The target is a VRR-NUC domain-containing protein from a marine sediment metagenome.

Target sequence, possibly a single domain: MSETQIVREIIRQLKKAGGDGYHVHGSTMQRAGEPDIDGSYPSSDGEWLHLKIEVKTATGVATLLQLYRLEEYRKRGYTTGVVRSWVDVLKLIRRANVNNTNHRR

Starting minibinder: NEDDYSLEELPRIFTRQIKKLGRKNAKKMSKSQMKEFNRLMKKLDKGEYGSTFSKMYLFFNNKLGVPDDAFTLSAQ

A model of the two together, with the target as the first chain:
């Protein structure tokens, strides 16, 4: 399965779950390493998780620049990660919900 | 795994990899390319990470032909 096919499947699943997704195509005017998917997923508390996702094939590996970009977005409150399937996106979402619970005071 | 890195470690890890790539590719650089590399290294020393990491990636990848797999954690 190509990276583009995985991206399409993730966006389809985000929409099916009540969210949305947009494939960020590479551009000479964009910063290098920009994540592949800009998305949203409904949270159980009526809020939204805002996603920045790097997609790889089974054998693909994220570059340091891609990891740095994801980290920049995470500092800004996005849910981020490197995924190879929809299941991986769900793991990111589950982890984000645990982290939010742990940081509440 | 790619998701396990400390927020504080990534700029240091990336800068270290850039220095290694500079050493590995020094003989391939023209005088003007070496000046550009040194200019970008000065920006990293000042803490200008985001834009400078983009420019360093493009410098090695596009101008020196260094493939993406040289920029992974396993390439250290």
């Amino acid at each position: 399965m190509s990276e583009t096919q995985i991206v399409r499947e993730i966006i389809r699943q985000l929409k099916k779950a009540g969210g949305d997704g947009y494939h960020v195509h590479g551009s000479t005017m964009q910063r290098a390493g920009e994540p592949d998917i800009d998305g949203s997923y409904p949270s159980s508390d009526g809020e939204w998780l805002h996603l920045k996702i790097e997609v790889k094939t089974a054998t693909g590996v994220a570059t340091l620049l891609q990891l740095y970009r994801l980290e920049e977005y995470r500092k800004r409150g996005y849910t981020t990660g490197v995924v190879r399937s929809w299941v991986d996106v769900l793991k990111l979402i589950r982890r984000a919900n645990v982290n939010n619970t742990n940081h509440r005071r | 795994n790619e998701d396990d890195y400390s927020l504080e470690e990534l700029p240091r890890i990336f800068t270290r990899q850039i220095k290694k790539l500079g050493r590995k590719n020094a003989k391939k650089m023209s005088k003007s390319q070496m000046k550009e590399f040194n200019r970008l290294m000065k920006k990293l020393d000042k803490g200008e990470y985001g834009s400078t990491f983009s420019k360093m990636y493009l410098f090695f990848n596009n101008k020196l032909g260094v493939p993406d797999d040289a920029f992974t954690l396993s390439a250290q």

All structures and binding outcomes here are computed predictions, with no experiment behind them.

The first mutant carries p.Leu10Phe and p.Ile13Pro in binder helix 1, where Leu10 lies against target Leu67 and Glu71, and Ile13 against target Leu64. The prediction is a loss in affinity relative to the reference, for now the starting design. Neither new residue can be placed reliably. Proline lacks the amide hydrogen a helix needs and is the likelier culprit, though phenylalanine may also crowd its site.

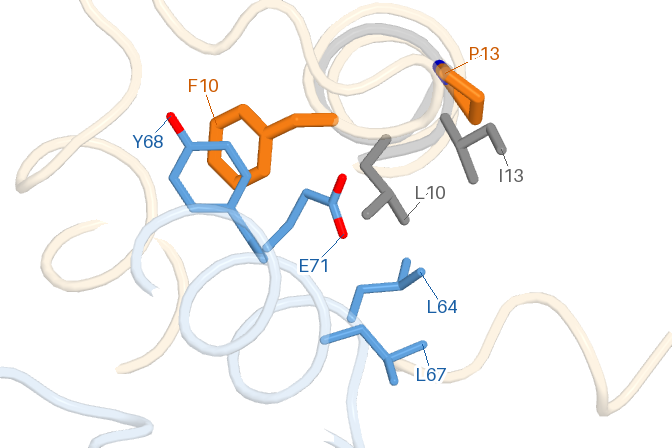
The edits p.Leu10Phe and p.Ile13Pro, old side chains gray and new ones orange, with target Leu64, Leu67, Tyr68 and Glu71 in blue. Dashes in these pictures mark polar contacts in a single prediction; the text follows the consensus of the predictions, so the two can differ.

Next, p.Leu10Arg replaces the same leucine, while p.Phe71Leu alters a binder loop residue whose backbone hydrogen-bonds to that of target Leu64. This mutant is predicted to associate about as readily as the reference, which stays. It docks differently, however: Arg10 meets target Val61 and Arg84, despite the like charge, and bonds to the target's Ala58 backbone, while Leu71 only grazes target Leu64 and Leu65. The new arrangement seems to trade evenly with the old.

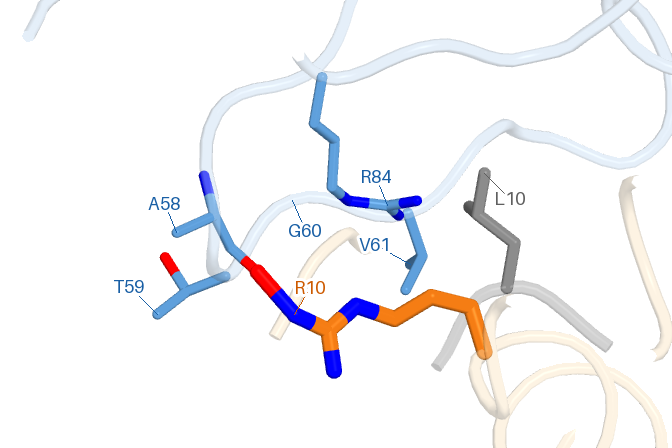
The edit p.Leu10Arg with target Ala58, Val61 and Arg84.

The edits p.Leu7Gly, p.Leu10Ile and p.Phe71Ile revisit those two sites and remove a leucine resting on target Glu71 and Lys75. In the model, the binder likely binds more loosely, and its placement is uncertain. Glycine offers no side chain and favors helices poorly, which could explain the loss, but the isoleucines cannot be judged separately.

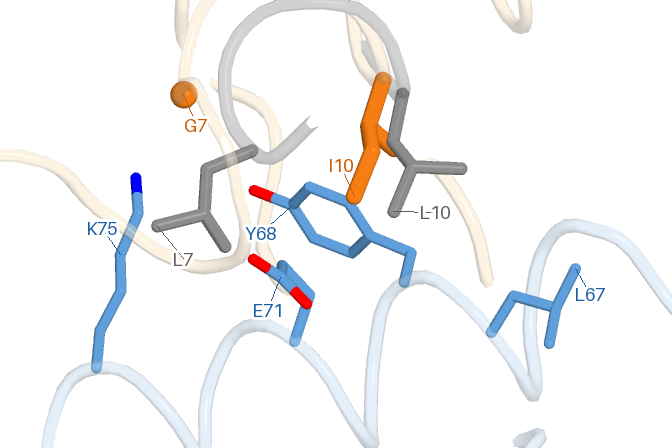
The edits p.Leu10Ile and p.Leu7Gly with target Leu67, Tyr68, Glu71 and Lys75.

Binder Phe53, in helix 3, leans on target Tyr68, and binder Leu73, in the tail, on target Leu64 and Leu67. With p.Phe53Leu and p.Leu73Ala, predicted binding goes down. No dependable complex emerges; both edits shrink hydrophobic side chains, so they probably leave this patch less well covered.

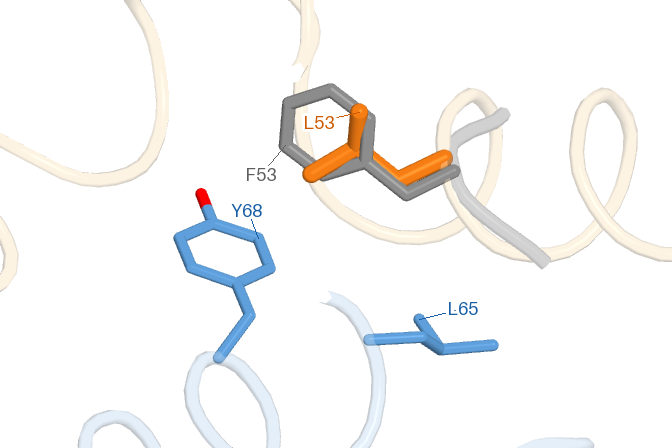
The edit p.Phe53Leu with target Leu65 and Tyr68.

Now p.Phe14Val replaces a ring lying across target Leu64 and Leu65, and p.Thr72Phe a threonine touching target Val61. The pair sharply reduces computed binding and leaves the docking unresolved. Valine is short and branched close to the backbone, so it may lose the ring's reach and strain helix 1, although the tail edit could contribute.

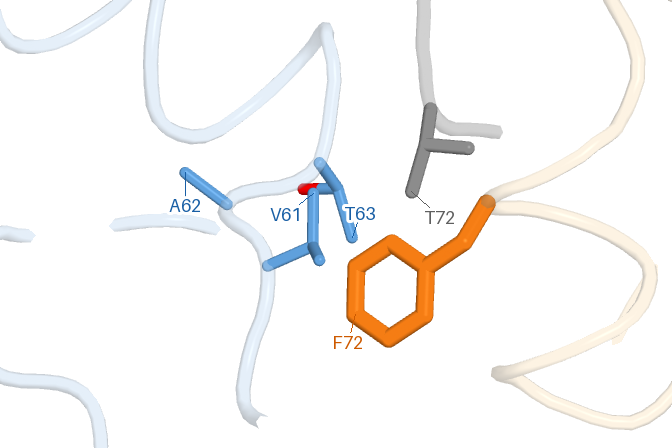
The edit p.Thr72Phe with target Val61, Ala62 and Thr63.

Another mutant combines p.Glu2Ile with p.Leu73Ile. Binder Glu2 forms a salt bridge with target Arg84, bonds to the target's Ala62 backbone and touches its Leu67 and Val82; binder Leu73 covers target Leu64 and Leu67. In this model, the edits appear to leave the binder worse at binding the target. The new contacts are uncertain. Isoleucine cannot replace glutamate's polar bonds, but reshaping position 73 may matter as much.

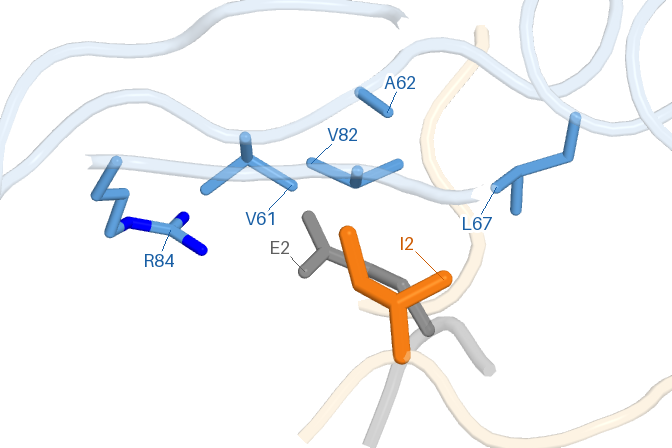
The edit p.Glu2Ile with target Ala62, Leu67, Val82 and Arg84.

Then p.Leu10Ile returns, with p.Tyr49His. Binder Leu10 contacts target Leu67 and Glu71, while Tyr49 in helix 3 just brushes target Tyr68. The binder is expected to gain affinity over the reference, and this mutant takes its place. Ile10 sits against target Leu67 and Tyr68, and His49 also settles on that tyrosine. Closer enclosure of the ring plausibly accounts for the gain, with the credit undivided.

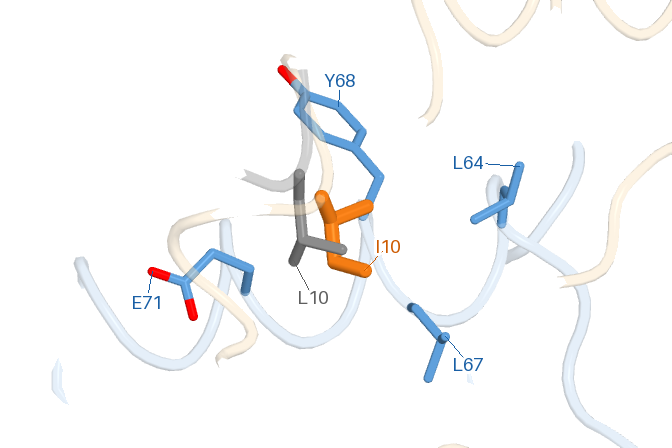
The edit p.Leu10Ile with target Leu64, Leu67, Tyr68 and Glu71.

On this background come p.Gln17Glu, at a contact with target Leu64, and p.Tyr57Met, at one with target Ala32 and Leu65. The mutant is predicted to associate far less readily than the reference. Its geometry cannot be trusted, but a charge beside a leucine and the loss of a broad aromatic face could each be costly.

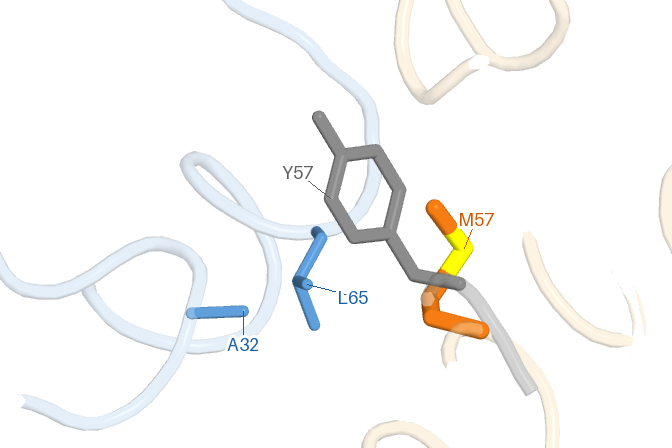
The edit p.Tyr57Met with target Ala32 and Leu65.

Both p.Ser54Glu and p.Phe59Leu fall in binder helix 3. Ser54 touches target Leu65 and hydrogen-bonds to target Arg69; Phe59 has no persistent partner on the target. By prediction, the binder likely binds tighter, and it becomes the reference. Glu54 forms a salt bridge with target Arg69, lies against target Arg31 and Ala32, and bonds to the latter's backbone. Leu59 stays out of the interface, and binder Leu58 eases off target Ala32. An acid suits this basic corner and is the probable cause, though it is not tested alone.

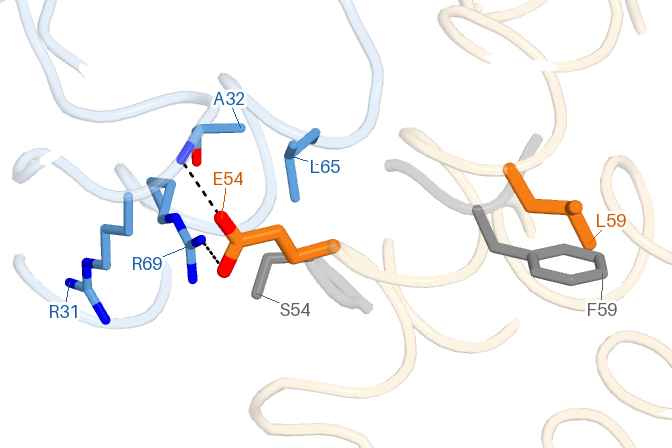
The edits p.Ser54Glu and p.Phe59Leu with target Arg31, Ala32, Leu65 and Arg69.

The edits p.Ile13Phe and p.Gly50Leu enlarge an isoleucine resting on target Leu64 and a glycine skimming target Tyr68. Modelled binding goes down steeply, and no convincing bound arrangement is found. One or both sites presumably lack room for the extra bulk.

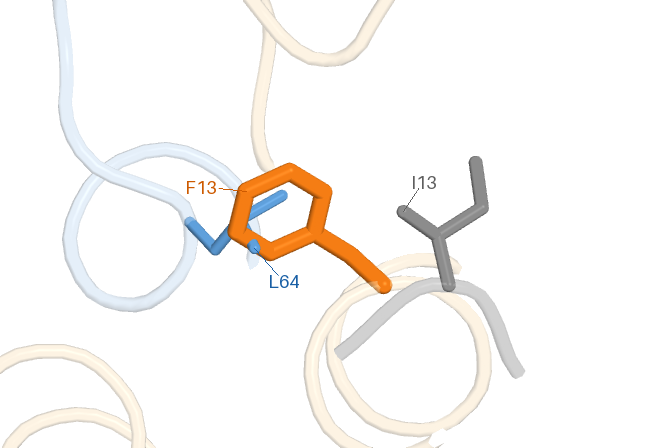
The edit p.Ile13Phe with target Leu64.

With p.Ile13Tyr and p.Phe14Met, the changes fall on neighbors that share target Leu64, Phe14 also reaching target Leu65. Together they greatly reduce predicted binding. Tyr13 and Met14 keep the same partners, but binder Gln17 loses its hold on target Leu64. The contacts hardly explain so large a drop, though a poor fit for rings at position 13 would agree with the previous mutant.

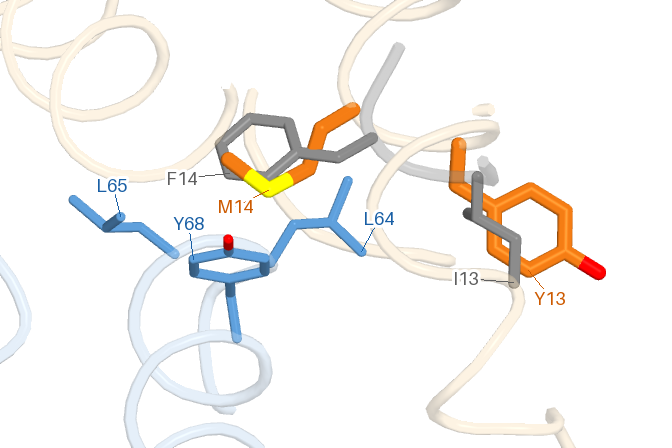
The edits p.Phe14Met and p.Ile13Tyr with target Leu64, Leu65 and Tyr68.

Next, p.Phe14Tyr adds a hydroxyl to the ring over target Leu64 and Leu65, and p.Leu58His replaces a leucine in glancing contact with target Ala32. The modelled binder appears worse at binding the target. Tyr14 keeps both leucines and reaches target Tyr68, while His58 makes no lasting contact. Burying a hydroxyl among nonpolar groups may cost more than the added contact returns, or histidine may be responsible.

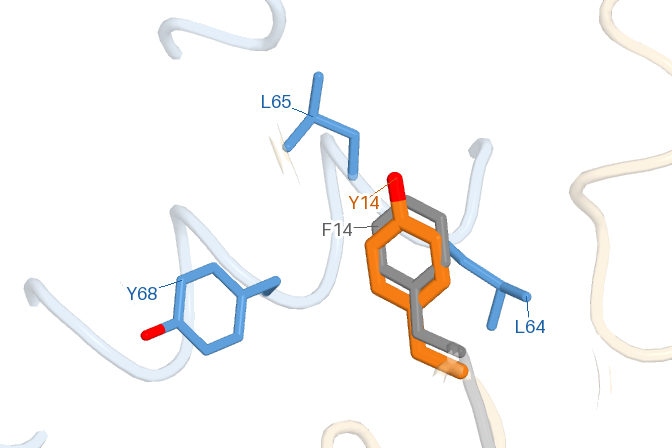
The edit p.Phe14Tyr with target Leu64, Leu65 and Tyr68.

The following mutant has p.Pro11Ala, p.Lys27Ser and p.Asp69Ser. Of these binder residues, only Pro11 steadily touches the target, at Tyr68. The prediction is a gain in affinity over the reference, and all three edits are kept. Ala11 scarcely reaches that tyrosine and neither serine engages, but binder Leu7 gains contact with target Tyr68 and Lys75, and binder Ile10 with target Glu71, while binder Tyr5 leaves target Leu67. Removing the proline may let helix 1 seat better, though the serines could help indirectly.

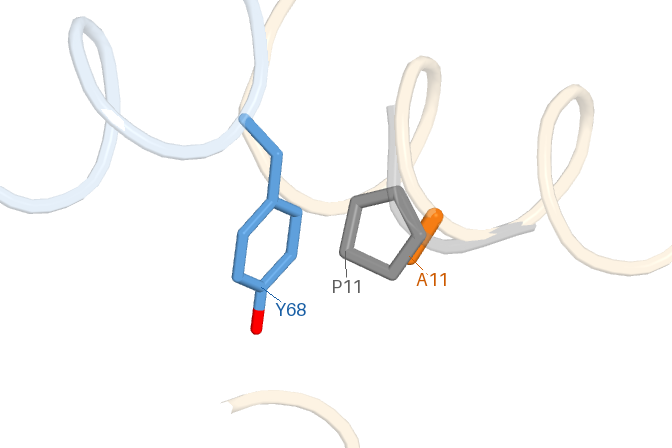
The edit p.Pro11Ala with target Tyr68.

Here p.Glu2Arg reverses the charge paired with target Arg84, and p.Thr72Tyr enlarges the residue on target Val61. The mutant is expected to associate about as readily as the reference, and is not carried forward. Arg2 has no stable target contact, whereas Tyr72 spans target Val61 and Thr63. Either the tyrosine compensates, or the salt bridge matters less than it appears to.

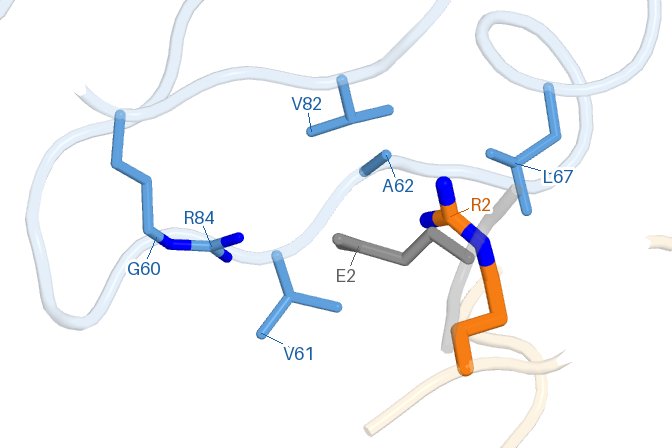
The edit p.Glu2Arg with target Ala62, Leu67, Val82 and Arg84.

The pair p.Phe14Pro and p.Phe71Glu changes the ring covering target Leu64 and Leu65 and the tail residue bonded to the target's Leu64 backbone. According to the model, the binder likely binds far more loosely, with no well-defined position on the target. Proline probably distorts helix 1 as well as removing the ring, and glutamate may bring unwelcome charge near the leucines.

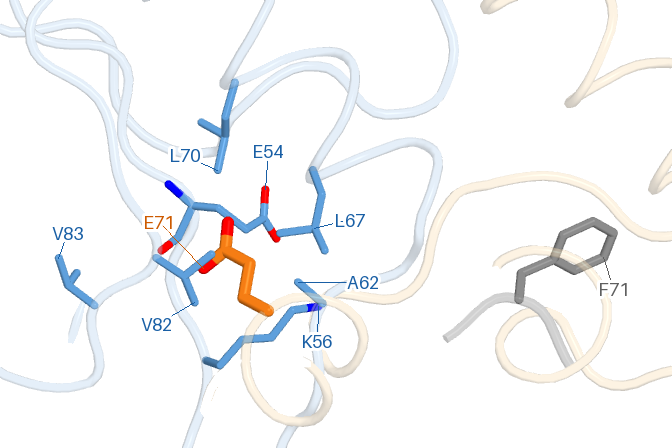
The edit p.Phe71Glu with target Glu54, Lys56, Ala62, Leu67 and Val82.

The edits p.Asp3Asn and p.Gln17Ala alter an aspartate at the fringe of target Gly81, Val82 and Leu92, and a glutamine against target Leu64. Predicted binding goes up, and both join the reference. Asn3 rests on target Gly81 and hydrogen-bonds to the target's Val82 backbone. Ala17 keeps only slight contact with target Leu64, which binder Gln76 now reaches. A neutral amide, able to donate as well as accept, may suit exposed backbone better than a carboxylate, though the alanine could share the credit.

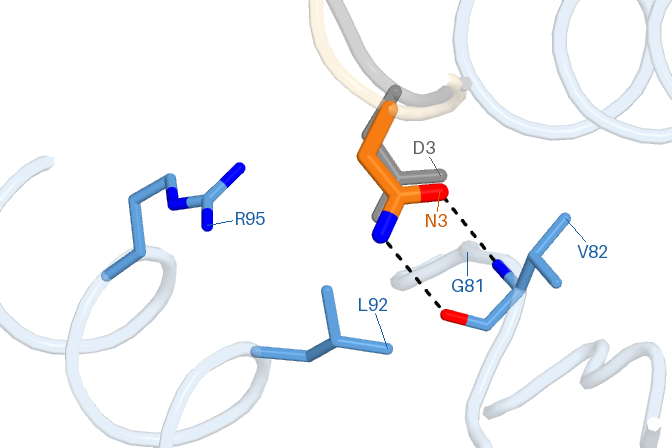
The edit p.Asp3Asn with target Gly81, Val82, Leu92 and Arg95.

That mutant is the best overall, predicted to bind far better than the start. It carries p.Asp3Asn, p.Leu10Ile, p.Pro11Ala, p.Gln17Ala, p.Lys27Ser, p.Tyr49His, p.Ser54Glu, p.Phe59Leu and p.Asp69Ser.

Final sequence: NENDYSLEEIARIFTRAIKKLGRKNASKMSKSQMKEFNRLMKKLDKGEHGSTFEKMYLLFNNKLGVPDSAFTLSAQ

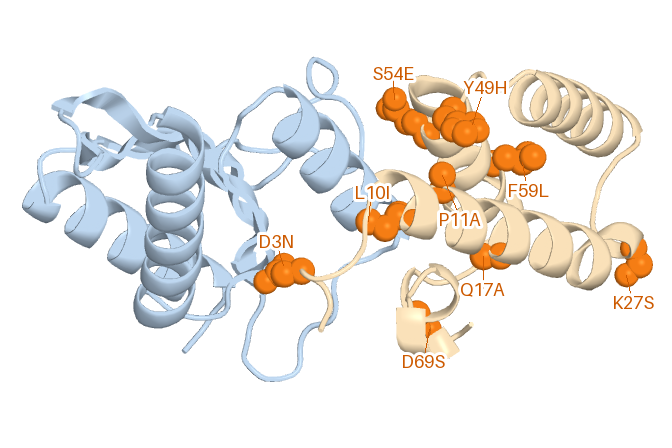
The whole final complex, target pale blue and binder pale orange, with side chains that differ from the start as orange spheres.

The predictions favor a close-fitting, largely hydrophobic cover over target Leu64, Leu65, Leu67 and Tyr68. On the binder, that means aliphatic side chains at positions 7, 10, 13 and 73, phenylalanine at 14, and rings at 49, 53 and 57, with alanine accommodated at 11 and 17. Around this core they favor an acid at binder position 54 facing target Arg69, an amide at 3 for the target's Val82 backbone, and a backbone bond from binder Phe71 to target Leu64. Binder Glu2 pairs with target Arg84, but may be replaceable.

They disfavor designs with proline or glycine introduced into helix 1, extra bulk at binder positions 13 and 50, substitutes for Phe14, smaller side chains at 53, 57 and 73, or an acid at 17. Since every edit comes with at least one other, each of these preferences is an inference from combinations.